User: The target is a YdhG-like domain-containing protein, with this sequence: MTVVDDYISEFPEQTQSIMQQMRTIIHQEAPGVKEKISYGMPTFFTNGNLVHFAGYKKHIGFYPAPSAISQFEDQLKEYKYAKGSVQFPLNQPIPYDLIRKMVQFRVKESDL

The starting design is a nanobody: EVQLVESGGGLVQAGGSLRLSCVASGITISNGYLAWYRQPPGNERDWVATILRTKTFYADSVKGRFTVSRDNAKNTLYLQMNSLEPEDTATYYCWDGDRDIWGQGTLVTVSS

The two are predicted to dock like this:
């Protein structure tokens, strides 16, 4: 049981399933990435922080850094987003392919 | 009306202890998603600790010194702060993550 397991376990089953799927995608795209709790949420890091996500009552918060938000802004217009974050409503399909692309971007940016 | 009201702040010497309280009214915080944040003078608000239903999480800077807890009968969130350092000087806020509600804050000053 990791601290990220402990965090995820406290949410309803639908939210847990989504978070575990996002977690799987992050590990697939960033082999060797480590996990911790920072800023009150699951944080995935290498030499520095890569991405975060958090569970909320009606959405998932995804925090891929301002650069990823800027890079993918055209594909985020249907979501509520800010400088470094985007919200994915739980009552809509989660865009796992978009999440994967944003993680890939962050991995490539961070390996420089 | 829904309110979170912090108390227990004050002036304390380095190495000392304080217990902060956050009393909720208009809502029940049992099984809640609750956190403490702090804002040092002239700085951004930083995450301190979270109680997410049955699990607790802490920022590295406070781990081992601070304990977050909840008393359901009193509808109150606590932050026990031990081994206080001057760097802990800040206004401390409680936050309800389910409703995105903040308290007004309580000032803690740690003198050397």
């Amino acid at each position: 049981m990791t601290v990220v397991d402990d965090y995820i376990s406290e949410f309803p089953e639908q939210t847990q399933s989504i978070m575990q799927q996002m977690r799987t995608i992050i590990h697939q795209e960033a082999p060797g990435v480590k996990e911790k709790i920072s800023y009150g949420m699951p944080t995935f890091f290498t030499n520095g922080n890569l991405v975060h996500f958090a569970g909320y009552k009606k959405h998932i918060g995804f925090y891929p850094a301002p650069s990823a938000i800027s890079q993918f802004e055209d594909q985020l217009k249907e979501y509520k987003y800010a400088k470094g974050s985007v919200q994915f409503p739980l009552n809509q399909p989660i865009p796992y392919d978009l999440i994967r692309k944003m993680v890939q971007f962050r991995v490539k940016e961070s390996d420089l | 009306e829904v309110q979170l009201v912090e108390s227990g702040g004050g002036l304390v010497q380095a190495g000392g202890s304080l217990r902060l309280s956050c009393v909720a009214s208009g809502i029940t915080i049992s099984n809640g998603y609750l956190a403490w944040y702090r804002q040092p003078p002239g700085n951004e608000r930083d995450w301190v600790a979270t109680i997410l239903r049955t699990k607790t999480f802490y920022a590295d800077s406070v781990k081992g010194r601070f304990t977050v807890s909840r008393d359901n009968a009193k509808n109150t969130l606590y932050l026990q702060m031990n081994s206080l350092e001057p760097e802990d000087t800040a206004t401390y806020y409680c936050w309800d993550g389910d409703r995105d509600i903040w308290g007004q804050g309580t000032l803690v000053t740690v003198s050397s």

How does it sit on the target?

Expert: The structures and binding effects here are all computed, and none has been tested experimentally. Numbering runs sequentially along each chain, without an antibody scheme.

The binder's CDR2 loop lies against a helix near the target's N-terminus. Its Leu52 rests on target Tyr7, Glu10 and Phe11, and its Phe57 on target Asp6, Tyr7 and Ile37. Target Glu10 also takes hydrogen bonds from binder Arg53 and Thr54 and forms a salt bridge with binder Lys55. The binder's framework Trp47 covers target Ile37 through Gly40, while Tyr33 in CDR1 meets target Tyr56.

User: Say whether Phe57→Ala in the binder raises binding.

Expert: It doesn't; predicted binding falls sharply. Alanine removes the ring that lies across target Asp6, Tyr7 and Ile37, and the variant has no reliable docking position. A methyl group is probably too small to span this patch between helix and strand. The starting design remains the incumbent, the best so far.

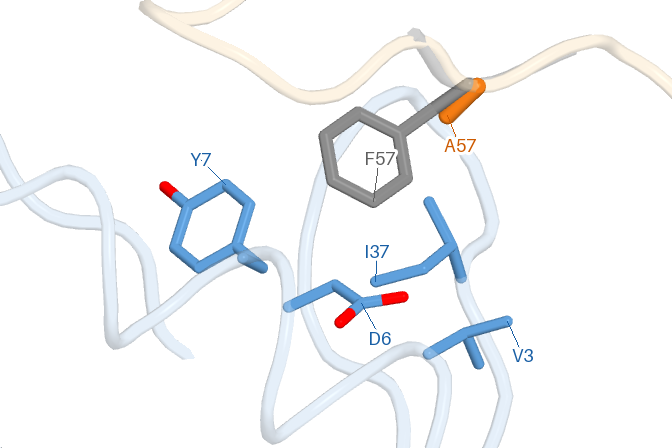
Phe57→Ala is overlaid on the earlier pose near target Val3, Asp6, Tyr7 and Ile37, with the old side chain gray, the new one orange and target residues blue. Throughout, dashed lines are the polar contacts of just the one model drawn; the description keeps to bonds found in a majority of the models.

User: Estimate whether Tyr33→Trp/Thr54→Arg improves, impairs or maintains binding.

Expert: It likely impairs it. Binder Tyr33 touches target Tyr56, and binder Thr54 hydrogen-bonds to target Glu10 through both backbone and side chain. With both enlarged, the binder's placement is uncertain. Arginine could in principle pair with glutamate but may not fit where the short threonine does. This trial cannot assign blame to either mutation.

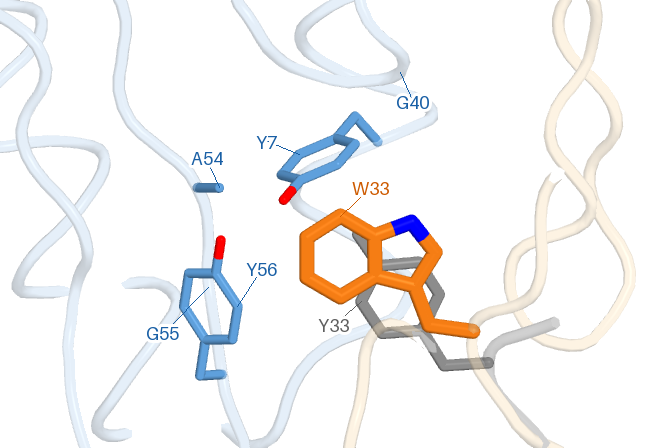
Tyr33→Trp is shown with target Tyr7, Gly40, Ala54, Gly55 and Tyr56.

User: Does Tyr33→Trp/Thr50→Ser cost us anything in binding?

Expert: Yes, predicted binding drops. The tryptophan keeps the contact with target Tyr56 and reaches target Ala54 too, while CDR2 position 50 only grazes target Gly40 as either threonine or serine. These contacts don't explain the loss. Tryptophan appears in both unsuccessful pairs, which makes it suspect without isolating its effect.

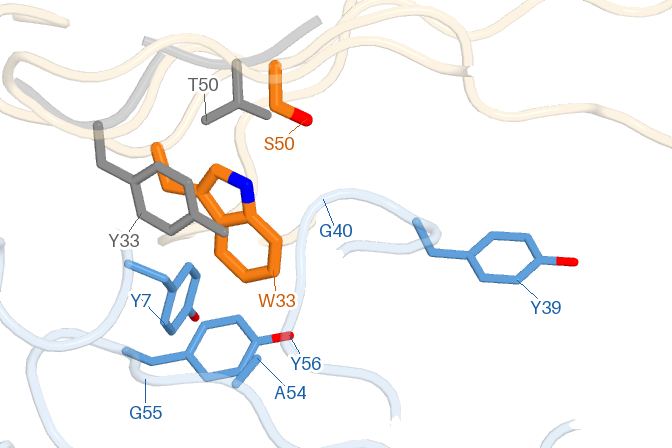
Tyr33→Trp/Thr50→Ser is shown with target Tyr7, Tyr39, Gly40, Ala54 and Tyr56.

User: Assess whether Thr54→Asp damages binding.

Expert: It does; modelled binding suffers badly. The threonine hydroxyl that hydrogen-bonds to target Glu10 gives way to a carboxylate, and no trustworthy pose emerges. Losing a hydrogen-bond donor and setting two negative charges side by side is a plausible cause.

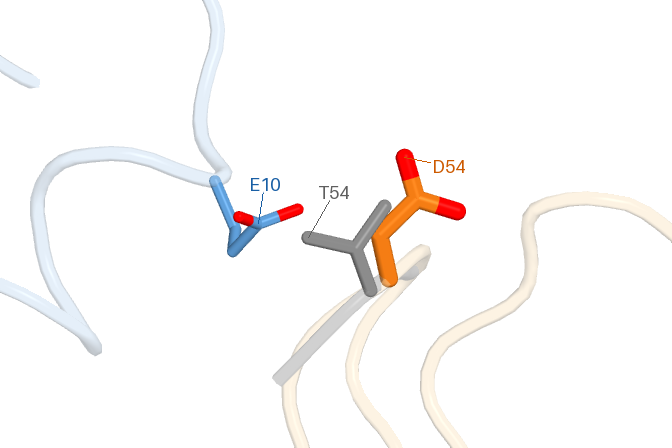
Thr54→Asp is shown beside target Glu10.

User: Say whether Leu52→Gly raises binding.

Expert: It doesn't; it greatly lowers predicted binding. Leucine nestles against target Tyr7, Glu10 and Phe11, whereas the glycine variant cannot be placed with confidence. Removing the side chain probably leaves a gap beside the two aromatic rings and may loosen CDR2.

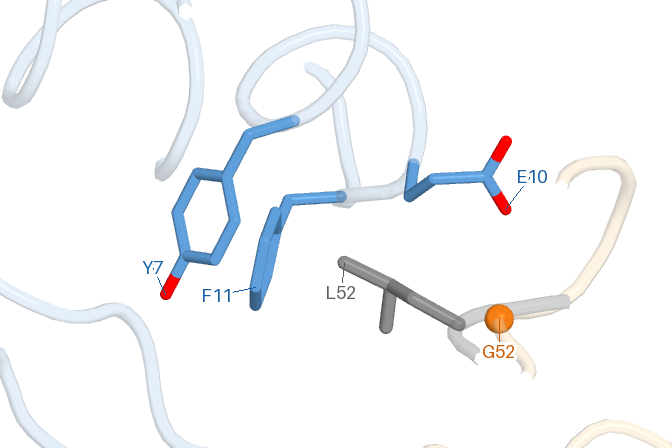
Leu52→Gly is shown with target Tyr7, Glu10 and Phe11.

User: Is Arg99→Asn likely to improve, impair or maintain binding?

Expert: It likely improves it. This CDR3 position has no consistent target contact before or after. Elsewhere, binder Tyr33 gains a hydrogen bond to target Tyr7 and packing against target Tyr7 and Phe11, while binder Phe57 loses touch with target Asp6. The benefit seems indirect, perhaps through loop shape or the removal of a positive charge. The design with Asn99 becomes the incumbent.

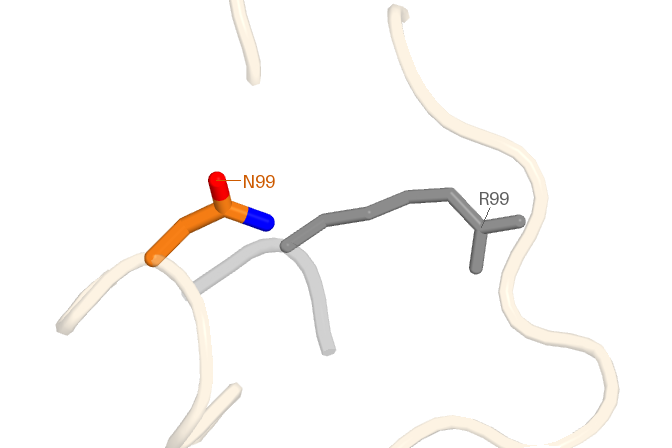
Arg99→Asn is shown with no target residue near enough to draw.

User: Does Asp98→Val cost us any binding?

Expert: Yes, binding is predicted to weaken. In the incumbent, Asp98 of CDR3 lies against target Lys57 and hydrogen-bonds to its backbone. Valine's side chain cannot make that bond and only brushes the lysine, which may explain the decline. Binder Tyr33 also loses its contacts with target Tyr7, though binder Arg53 gains a hydrogen bond to the backbone of target Ser9. Asp98 stays.

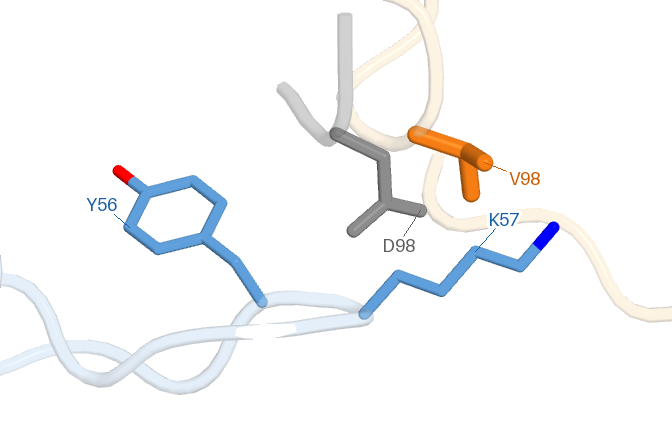
Asp98→Val is shown with target Tyr56 and Lys57.

User: Assess whether Gly32→Ala/Arg53→Tyr damages binding.

Expert: It doesn't; computed binding improves. CDR1 position 32 makes no lasting target contact either way, and the new tyrosine leans on target Glu10 as the arginine does. Binder Tyr33 actually loses its contacts with target Tyr7 and Phe11, so the contacts don't account for the gain. Alanine may stiffen its loop, or the ring may cover the glutamate better, but neither mutation can be credited alone. Both join Asn99 in the incumbent.

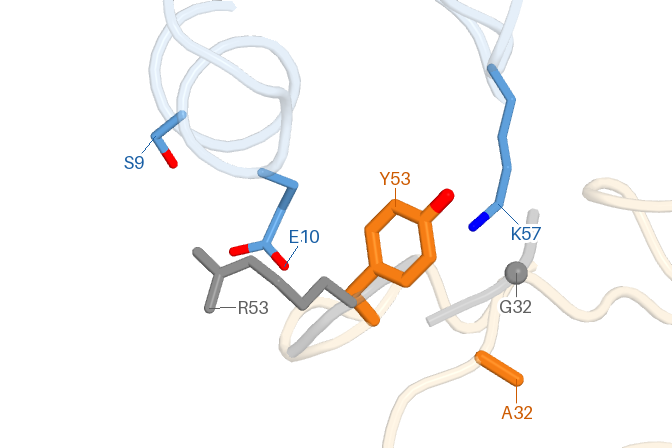
Gly32→Ala/Arg53→Tyr is shown with target Ser9, Glu10 and Lys57.

User: Say whether Gly97→Ile raises binding.

Expert: It does, in the prediction. Glycine at this CDR3 position hardly reaches target Tyr56, while isoleucine packs against it, plausibly burying more of the aromatic ring. Elsewhere, binder Tyr33 regains target Phe11, the backbone of binder Tyr53 hydrogen-bonds to target Glu10, and binder Lys55 switches its salt bridge from target Glu10 to Asp6. Ile97 is carried forward.

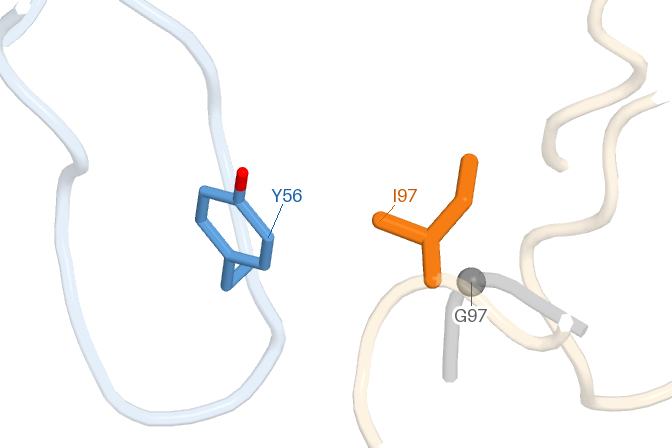
Gly97→Ile is shown beside target Tyr56.

User: Estimate what Thr50→Val/Phe57→Tyr does to binding.

Expert: It likely impairs it severely. Valine makes fuller contact with target Gly40 than threonine does. But the incumbent's Phe57 touches target Val3, Asp6, Tyr7 and Ile37, and tyrosine keeps only Tyr7 and Ile37. Binder Trp47 also loses target Ile37, and binder Lys55 loses its salt bridge to target Asp6 and its backbone hydrogen bond to target Glu10. The added hydroxyl may push CDR2 off the helix, although valine could contribute. Neither mutation is kept.

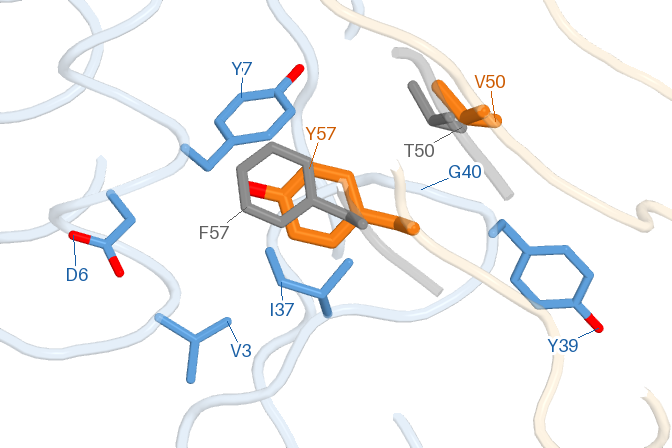
Thr50→Val/Phe57→Tyr is shown with target Val3, Asp6, Tyr7, Ile37, Tyr39 and Gly40.

User: Does Leu52→Asn cost us anything?

Expert: Yes, a great deal of predicted binding is lost. Leucine's fit against target Tyr7, Glu10 and Phe11 gives way to a complex with no dependable arrangement. Asparagine is near leucine in size but polar. Together with the glycine trial, this suggests that the site needs both bulk and hydrophobic character.

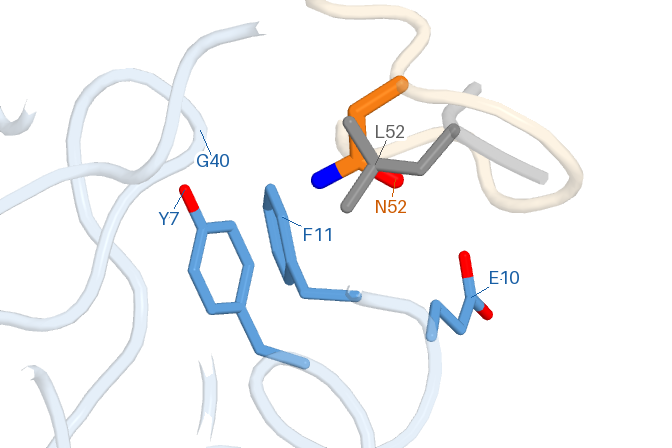
Leu52→Asn is shown with target Tyr7, Glu10, Phe11 and Gly40.

User: Assess whether Lys55→Arg damages binding.

Expert: It does; predicted binding suffers heavily. Arginine retains lysine's packing against target Asp6 and Glu10, its salt bridge to Asp6 and its backbone hydrogen bond to Glu10. It even adds a salt bridge to Glu10. The contacts don't explain this result, and they show that an extra charge pair need not make a better design.

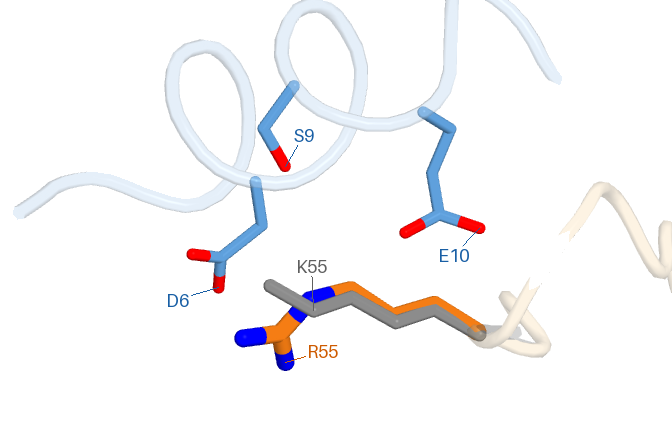
Lys55→Arg is shown with target Asp6, Ser9 and Glu10.

User: Say whether Tyr33→Leu/Phe57→Pro raises binding.

Expert: It doesn't; expected binding is far lower. Binder Tyr33 lies against target Phe11, Tyr56 and Lys57, and binder Phe57 against the target's helix and Ile37. Without these rings, the binder finds no convincing position. Lost aromatic surface is a plausible cause, and proline may also distort the backbone, but the two mutations' effects cannot be separated.

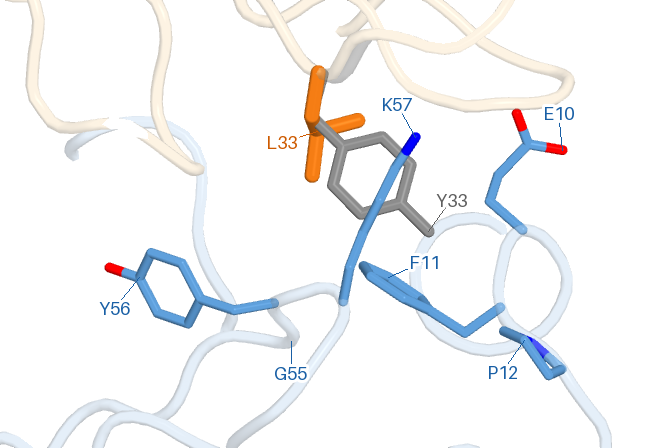
Tyr33→Leu is overlaid on the earlier pose near target Glu10, Phe11, Pro12, Tyr56 and Lys57.

User: Estimate whether Phe57→Trp/Asp98→Glu improves, impairs or maintains binding.

Expert: It likely impairs it greatly. Both mutations keep the chemical class but add size, and the pose is too uncertain to give new contacts. Tryptophan may crowd phenylalanine's place among target Val3, Asp6, Tyr7 and Ile37. Glutamate may overshoot the backbone of target Lys57, where aspartate hydrogen-bonds. Either or both could be responsible.

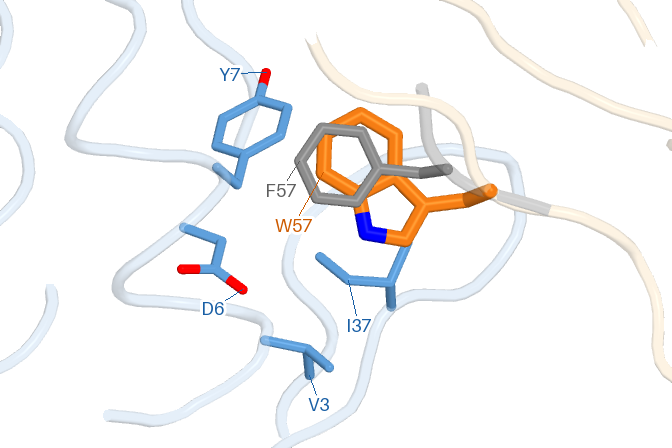
Phe57→Trp is shown with target Val3, Asp6, Tyr7 and Ile37.

User: Is there a binding cost to Tyr53→Gly?

Expert: Yes, the predicted cost is large. Tyrosine rests on target Glu10 and hydrogen-bonds to it through its own backbone. Glycine scarcely touches that glutamate, and binder Lys55 loses its backbone bond to it too. A substantial side chain here probably helps hold CDR2 in the shape those bonds require.

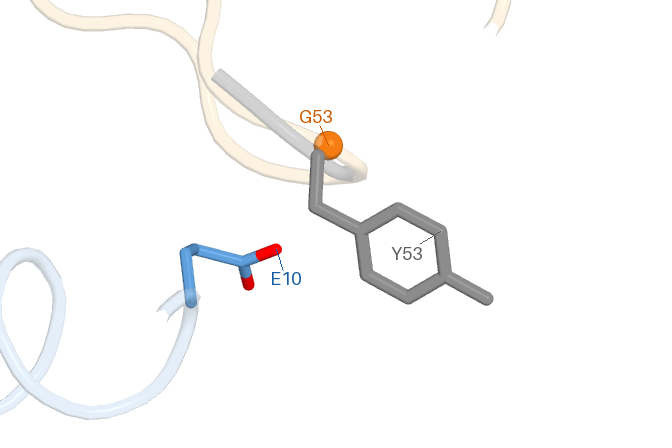
Tyr53→Gly is shown beside target Glu10.

User: Assess whether Lys55→Asn harms binding.

Expert: It does; modelled binding is much weaker. Asparagine keeps the packing and backbone bond with target Glu10 and adds a side-chain hydrogen bond there, but gives up the packing and salt bridge with target Asp6. That loss may matter, yet arginine keeps the bridge and also fares badly. The position seems to need lysine's particular shape, and positive charge alone is not enough.

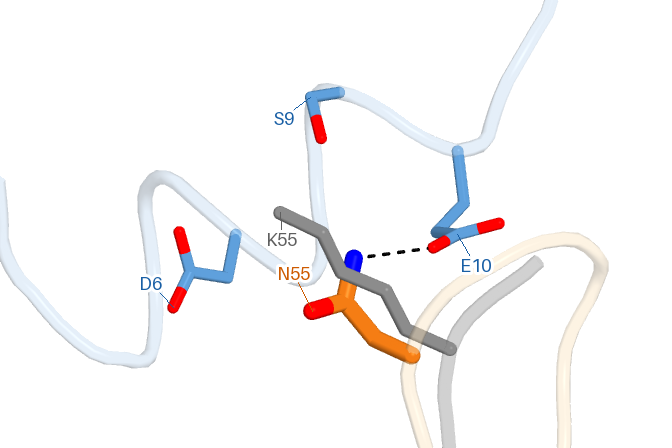
Lys55→Asn is shown with target Asp6, Ser9 and Glu10.

User: Say whether Asn31→Trp raises binding.

Expert: It doesn't; it lowers predicted binding. The backbone of Asn31 in CDR1 hydrogen-bonds to target Lys57, whereas tryptophan makes no persistent target contact. The bulky ring may shift the loop enough to break that bond. The incumbent keeps Asn31.

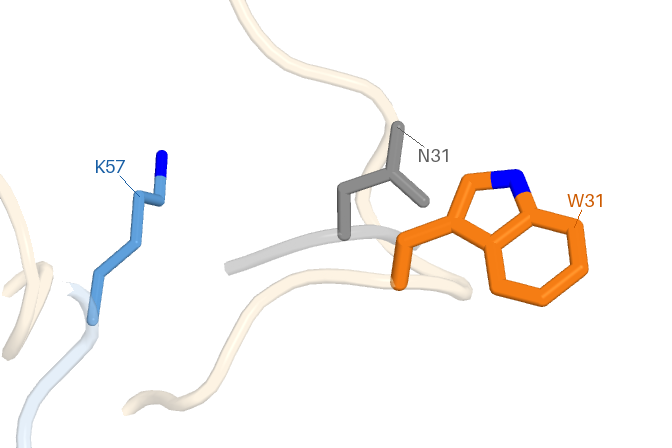
Asn31→Trp is shown beside target Lys57.

User: Which design comes out best overall?

Expert: The one carrying Gly32→Ala/Arg53→Tyr/Gly97→Ile/Arg99→Asn, which has a confidently modelled interface and is predicted to bind far better than the start. Its sequence is: EVQLVESGGGLVQAGGSLRLSCVASGITISNAYLAWYRQPPGNERDWVATILYTKTFYADSVKGRFTVSRDNAKNTLYLQMNSLEPEDTATYYCWDIDNDIWGQGTLVTVSS

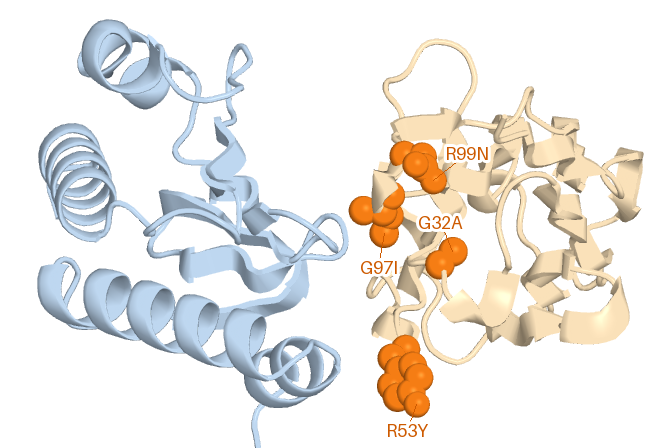
The whole final complex is shown with the target pale blue, the binder pale orange and the side chains that differ from the start as orange spheres.

User: What does this target want from a binder?

Expert: The predictions favor a CDR2 closely fitted to the target's helix. That means hydrophobic Leu52 against target Tyr7 and Phe11, and the plain ring of Phe57 between the helix and target Ile37. Around target Glu10 they favor the binder's substantial Tyr53, hydroxyl-bearing Thr54 and Lys55, which also pairs with target Asp6. Binder Trp47 covers target Ile37 through Gly40, though no trial varies it.

At the target's Tyr56 and Lys57 loop, they favor a hydrophobic Ile97 on the binder, with aromatic Tyr33 alongside and hydrogen bonds from Asp98 and the backbone of Asn31. Binder Asn99 seems to help indirectly, and Ala32 is supported only together with Tyr53.

They disfavor stripping CDR2 side chains down to glycine or alanine, a polar residue at binder position 52, an acid at 54, tryptophan at 31 and valine at 98. Even conservative swaps deserve caution, since arginine at binder position 55 and the pairs containing tyrosine or tryptophan at 57 are all predicted to bind far worse.